User: Which surface of ribosome recycling factor from Rothia does this nanobody cover? The target sequence may be just one domain of the protein.

Target: MGLDNIKNTVEQNLDKVKEAVEHGLDKAKEAINDKAGKDVVSNEHVAKVEDVINDKIDEVSQKLGDK

Starting nanobody: QVQLVESGGGLVQAGGSLRLSCAASGLIFSRYTMAWFRRAPGKEREFVAAIIIRDGSTYYADSVKGRFTISRDHAKNTVSLQMNSLRPEDTAVYYCAARRFFGTRYPYDEVFYKYWGQGTRVTVSA

Here is the predicted structure of the unmutated complex.
Amino acid sequence: MGLDNIKNTVEQNLDKVKEAVEHGLDKAKEAINDKAGKDVVSNEHVAKVEDVINDKIDEVSQKLGDK
Amino acid sequence: QVQLVESGGGLVQAGGSLRLSCAASGLIFSRYTMAWFRRAPGKEREFVAAIIIRDGSTYYADSVKGRFTISRDHAKNTVSLQMNSLRPEDTAVYYCAARRFFGTRYPYDEVFYKYWGQGTRVTVSA
């Protein structure tokens, strides 16, 4: 009971952080492209940043689960 | 480590039905959005359908809405695509894909999908 509940709570908080970061990346891309008047930041750039963040979040989740 | 394996492709007559399956291994299924993309000969790969595994939210391309249904099976770590009222223009290689950031934005953009299956061929004859 306890360890699984703790892991689930950590996962839910990390998911909320990921959603906030995802939303912020989209707004940043739109602002940059609007100011530049063209698409200098692409979804490919955003996806690469998301990959790094997901890897970091997975690393934290694994360390917490290993304990 | 992560593997996505499609099955269920084949030859079917126009108006017919086919069910594709995608078995996922090496990942925590509930953390992913799963999708189907397809590539017709000589065309770019295009989005078909997606499902957020955690909450079951679904997304469909306009061209398949009402004819195709994506579903998930938590116990088997599989997603399925039920394809009804098939047309010759549905002929393509169908790919299963998985992405980590679940959410509502850009389920249709393949650049966000990290893991891909080998594809299964669907041929719809007139």

Reply: The modelled site is a helical surface rich in aspartate and glutamate. All structures and outcomes here are computed predictions, not assay results. Numbering runs sequentially along each chain, without an antibody scheme.

User: The starting nanobody has no reliable pose, so its contacts are unknown. Is F101Y, in CDR3, expected to enhance or reduce affinity?

Reply: It is expected to do neither. Adding a hydroxyl to the ring leaves the pose unresolved, and the starting design remains the current lead.

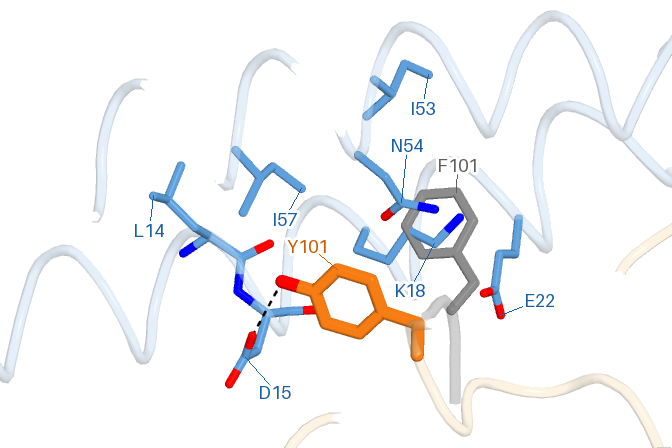
F101Y, with the old side chain gray, the new one orange, and target residues including D15, K18 and E22 blue. Only one of the repeated predictions is pictured each time, with dashes for its possible hydrogen bonds; the description keeps to bonds found in a majority of the models.

User: Does a mutant with F102R and Y106Q, replacing two CDR3 aromatics, bind more tightly than the current lead?

Reply: No, about as tightly in the prediction. Its placement is still uncertain, and neither mutation is kept.

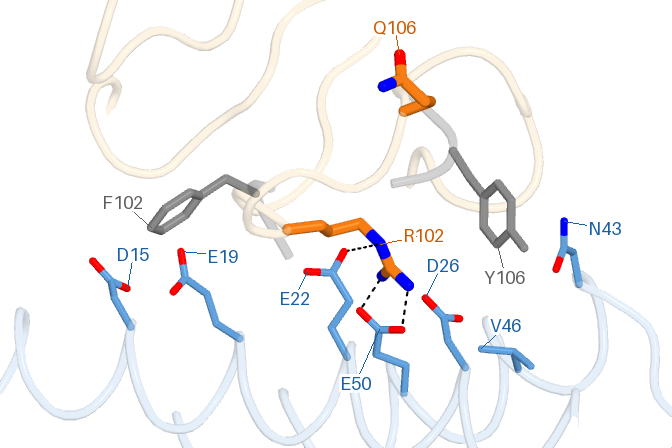
F102R and Y106Q with target E19, E22, D26 and E50.

User: In the model, does R54N, in CDR2, tighten or loosen the complex?

Reply: Neither, appreciably. The neutral asparagine finds no lasting partner on the target, and the lead keeps its arginine.

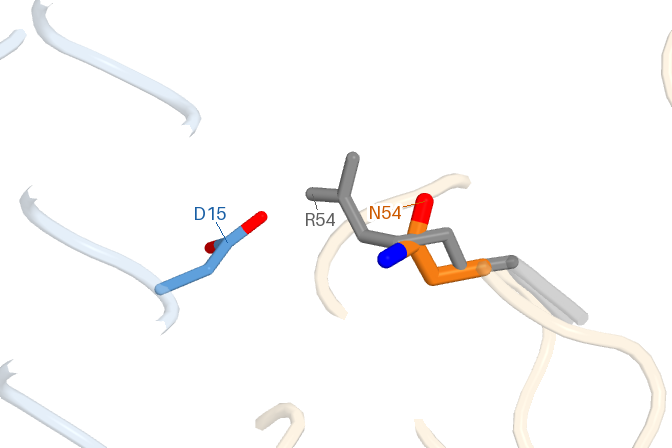
R54N with target D15.

User: Suppose F101G removes that CDR3 side chain altogether. What happens to binding?

Reply: Little change is predicted. Glycine allows more backbone freedom, but no clear pose emerges, and it is not kept.

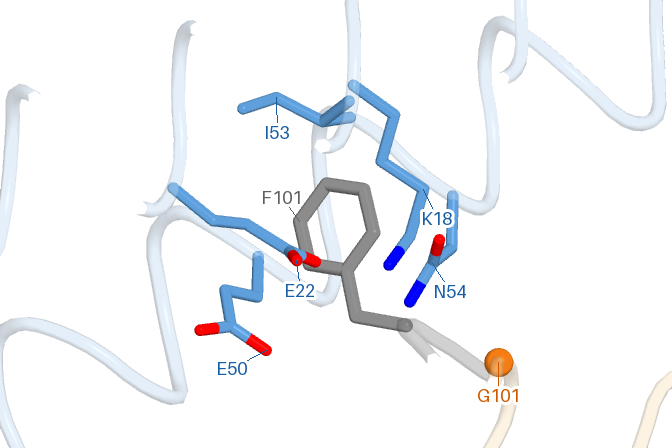
F101G with target K18, E22, E50, I53 and N54.

User: Would R99K, also in CDR3, help or hurt the interaction?

Reply: Neither, in the model. Lysine preserves the positive charge, the docking stays uncertain, and the lead is unchanged.

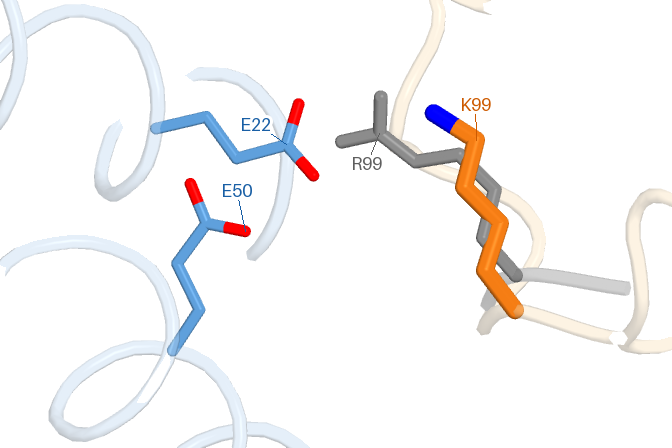
R99K with target E22 and E50.

User: Is T33V, which trades a hydroxyl for a methyl in CDR1, expected to enhance or reduce affinity?

Reply: It is expected to enhance it greatly, and this mutant becomes the current lead. There is now a defined pose, with CDR3 against the helices. V33 itself makes no consistent target contact, so direct contacts don't explain the gain. Valine may improve packing within the nanobody and so support its loops.

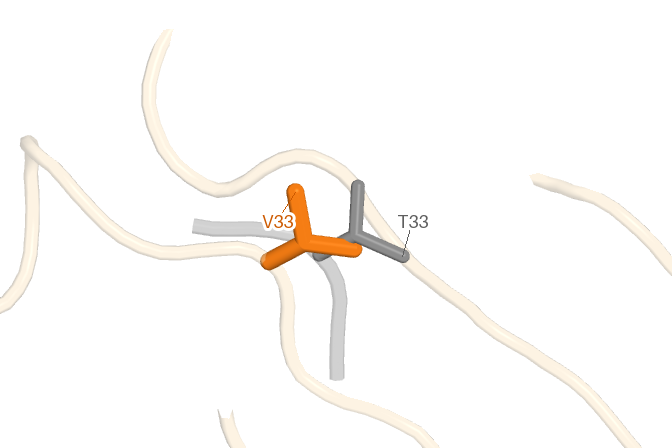
T33V, with no target residue near enough to draw.

User: Binder R100, in CDR3, forms a salt bridge with target D58, rests on N54 and lies near the positive K18. Does the R100S mutant bind more tightly?

Reply: No, it is predicted to bind far less tightly and is dropped. Serine hydrogen-bonds to target N54 but loses the bridge. Despite new contacts elsewhere, binder R99 also loses its bridge to target E50, and binder F101 its backbone hydrogen bond to K18. That wider disturbance may matter more than the charge alone.

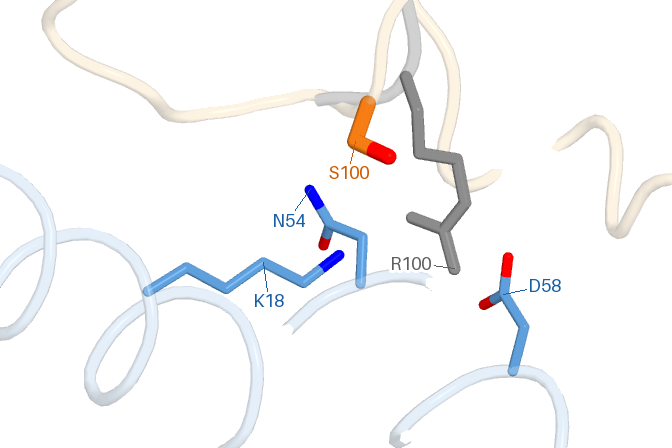
R100S with target K18, N54 and D58.

User: Binder F101 lies against target D15 and E19, with backbone hydrogen bonds to K18 and N54. Does F101N together with R100S tighten or loosen the modelled complex?

Reply: It loosens it greatly, so the lead stands. Binder S100 still meets target N54, but N101 only grazes target D15 and K18, and binder T104 and Y106 lose contacts too. Asparagine probably cannot replace the ring's broad surface, though R100S does comparable harm alone.

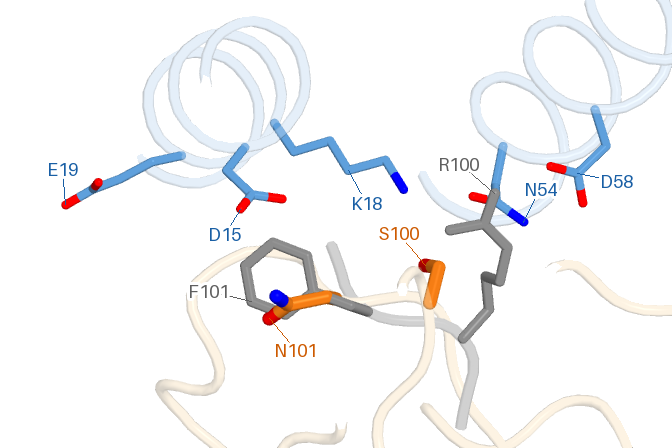
F101N and R100S with target D15, K18, E19, N54 and D58.

User: Binder F112, late in CDR3, covers target N43, V46, A47 and E50. Would F112P help or hurt, paired with R100K at the position bridging to target D58?

Reply: The pair is predicted to hurt badly and is discarded. The nanobody can no longer be placed reliably. Proline removes an aromatic contact and constrains the backbone, a plausible cause, but the lysine may contribute.

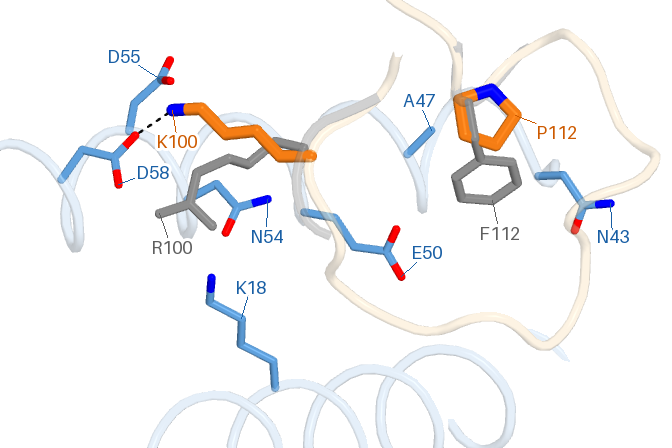
R100K and F112P with target N43, A47, E50, N54 and D58.

User: Binder F102 nestles among target K18, V21, E22, E50 and I53. Is F102L expected to enhance or reduce affinity?

Reply: It is expected to reduce it, so phenylalanine stays. The pose shifts, leucine touches only target K18 and E19, and binder R54 loses its bridges to target E11 and D15, although other contacts form. The larger, flat ring probably fits the hydrophobic patch at target V21 and I53 better.

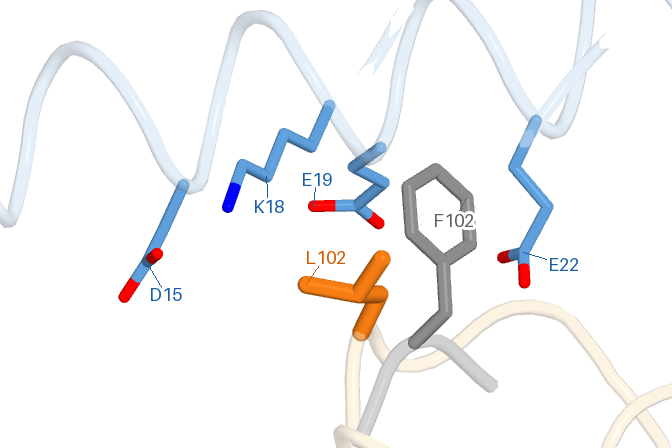
F102L, with the old binder laid onto the new pose, beside target D15, K18, E19 and E22.

User: Binder P107, in CDR3, has no regular contact with the target. Suppose P107T is introduced. What happens to binding?

Reply: It is predicted to improve, and P107T joins T33V in the current lead. Threonine makes no lasting contact either, but binder R99 gains a salt bridge to target E22, and binder Y106 settles against target D26 and V46. Releasing proline's constraint may let the loop fit more closely.

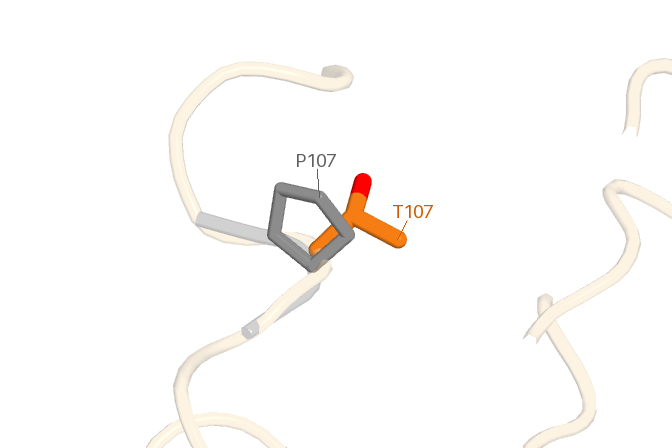
P107T, with no target residue close enough to show.

User: Binder R100 still bridges to target D58. Binder R105, also in CDR3, bridges to target D26, hydrogen-bonds to H23 and has a backbone hydrogen bond with E22. Does a mutant with R100D and R105I bind more tightly?

Reply: Yes, more tightly by prediction, and both mutations enter the lead. Binder I105 keeps the backbone bond and lies along target E22, H23 and D26, while Y106 gains a hydrogen bond to target K29. Binder D100 touches target N54 and removes the like-charge pairing with K18, but creates one with D58.

Isoleucine's packing may outweigh the lost bridges, or relief near target K18 may help. Neither mutation can be credited alone.

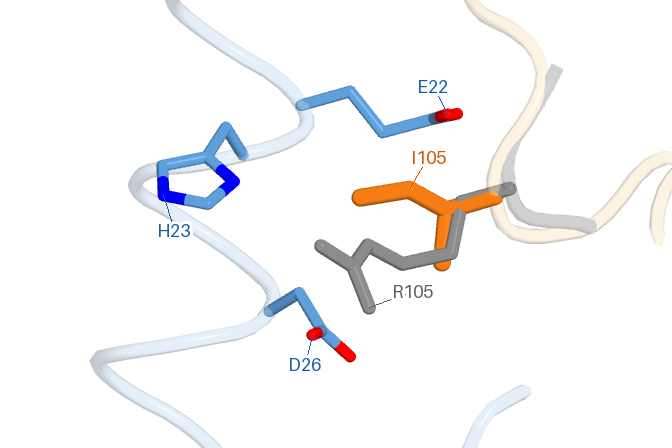
R105I with target E22, H23 and D26.

User: Binder G103 only brushes target E19 and E22. In the model, does G103S tighten or loosen the complex when I105R restores the arginine beside target D26?

Reply: The pair loosens the modelled complex sharply and is not kept. Serine hydrogen-bonds to target E22 and arginine regains the D26 bridge. However, position 105 loses its backbone bond to E22, binder F101 leaves target D15, and binder R31 loses its bridge to target E11. The loop may need glycine's flexibility, isoleucine's packing, or both.

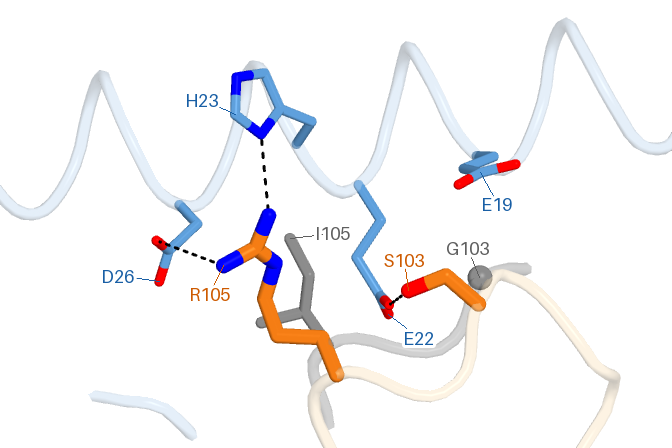
I105R and G103S with target E19, E22, H23 and D26.

User: Binder Y106 contacts target E22, D26, N43 and V46 and hydrogen-bonds to D26 and K29. Binder D100 sits by target N54 and D58. What happens to binding with D100K and Y106D?

Reply: It is predicted to weaken greatly, leaving the lead as it is. Lysine bridges to target D55 and D58, but binder D106 lands near the acidic target E22, D26 and E50, and binder R99 loses its E22 bridge. Repulsion and the missing ring probably outweigh the new bridges.

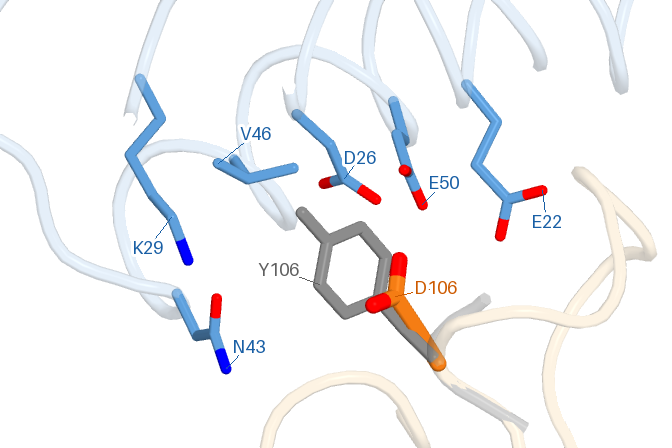
Y106D with target E22, D26, K29, N43, V46 and E50.

User: Binder R99 forms salt bridges with target E22 and E50. Would R99N help or hurt?

Reply: Neither, really, in the prediction, so arginine stays. Asparagine merely skims target D51, while binder R54 gains packing against target D15 and binder D100 leaves target N54. The bridges may add little net benefit, since pairing charges costs them some of their hydration.

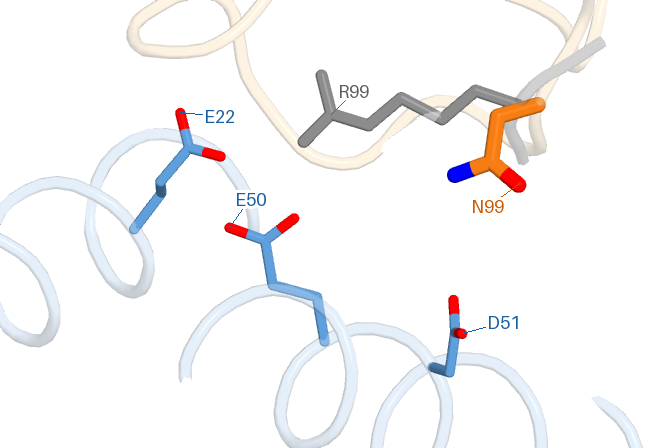
R99N with target E22, E50 and D51.

User: Binder F102 occupies the patch at target V21 and I53, and Y106 reaches target D26 and V46. Are F102D and Y106S together expected to enhance or reduce affinity?

Reply: They are expected to reduce it severely, and both are dropped. No dependable pose remains. Losing both rings and placing a carboxylate near target E22 and E50 is the likely reason, though each mutation's share is unknown.

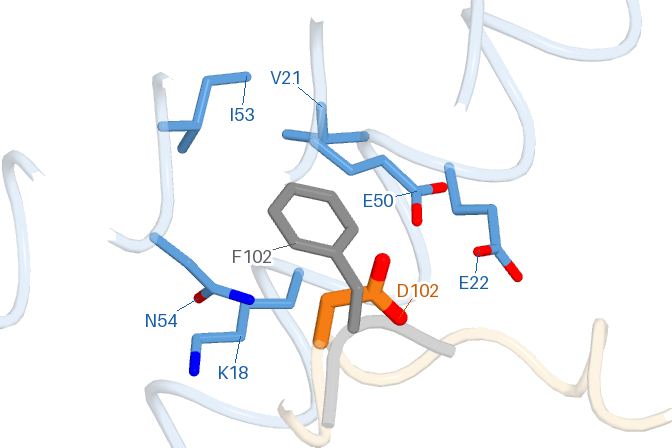
F102D, laid onto the earlier design's pose, with target K18, V21, E22, E50 and I53.

User: Binder D109, in CDR3, hydrogen-bonds to target N43, which Y106 also touches. Does a mutant with Y106W and D109Y bind more tightly than the current lead?

Reply: No, far less tightly in the model, and it is set aside. Its pose is too uncertain for contacts to explain the loss. Two bulkier side chains might crowd the area around target N43, and tryptophan lacks tyrosine's hydroxyl.

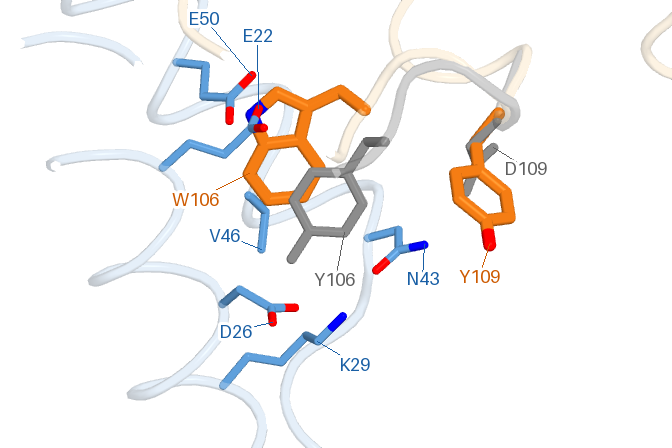
Y106W and D109Y, laid onto the earlier design's pose, with target D26, K29, N43 and V46.

User: Which design comes out best overall?

Reply: The one carrying T33V, R100D, R105I and P107T. It has a confidently modelled interface and is predicted to bind far better than the start.

Final nanobody: QVQLVESGGGLVQAGGSLRLSCAASGLIFSRYVMAWFRRAPGKEREFVAAIIIRDGSTYYADSVKGRFTISRDHAKNTVSLQMNSLRPEDTAVYYCAARDFFGTIYTYDEVFYKYWGQGTRVTVSA

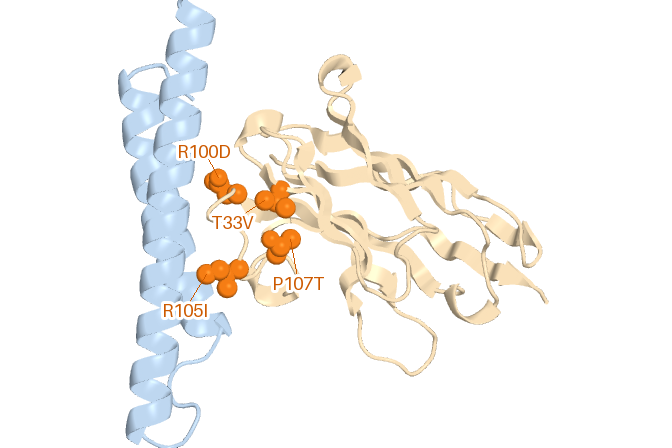
The whole final complex, with the target pale blue, the binder pale orange and side chains that differ from the start as orange spheres.

User: What does this target want from a binder?

Reply: The predictions favor a CDR3 that lays aromatic and hydrophobic side chains along the charged helices. Binder F102 reaches target V21 and I53, where even leucine does worse. Binder F101 covers target D15 and E19, Y106 combines packing with hydrogen bonds to target D26 and K29, and F112 covers target V46 and A47. The case for those three rings rests on contacts and paired mutations.

The models also favor valine at binder position 33 and threonine at 107, probably for loop shape, and D100 together with I105, with glycine retained at 103. Around this core, binder R31, R54 and K114 offer positive charges to the target's E11, D15 and D55, while R99's bridges appear dispensable.

The predictions argue against trading the rings for small polar or acidic residues, especially near target E22, D26 and E50. They also disfavor serine at binder position 100 and the paired changes that put proline at 112 or extra bulk at 106 and 109. An added salt bridge is no assurance of better predicted binding when packing is lost along the way.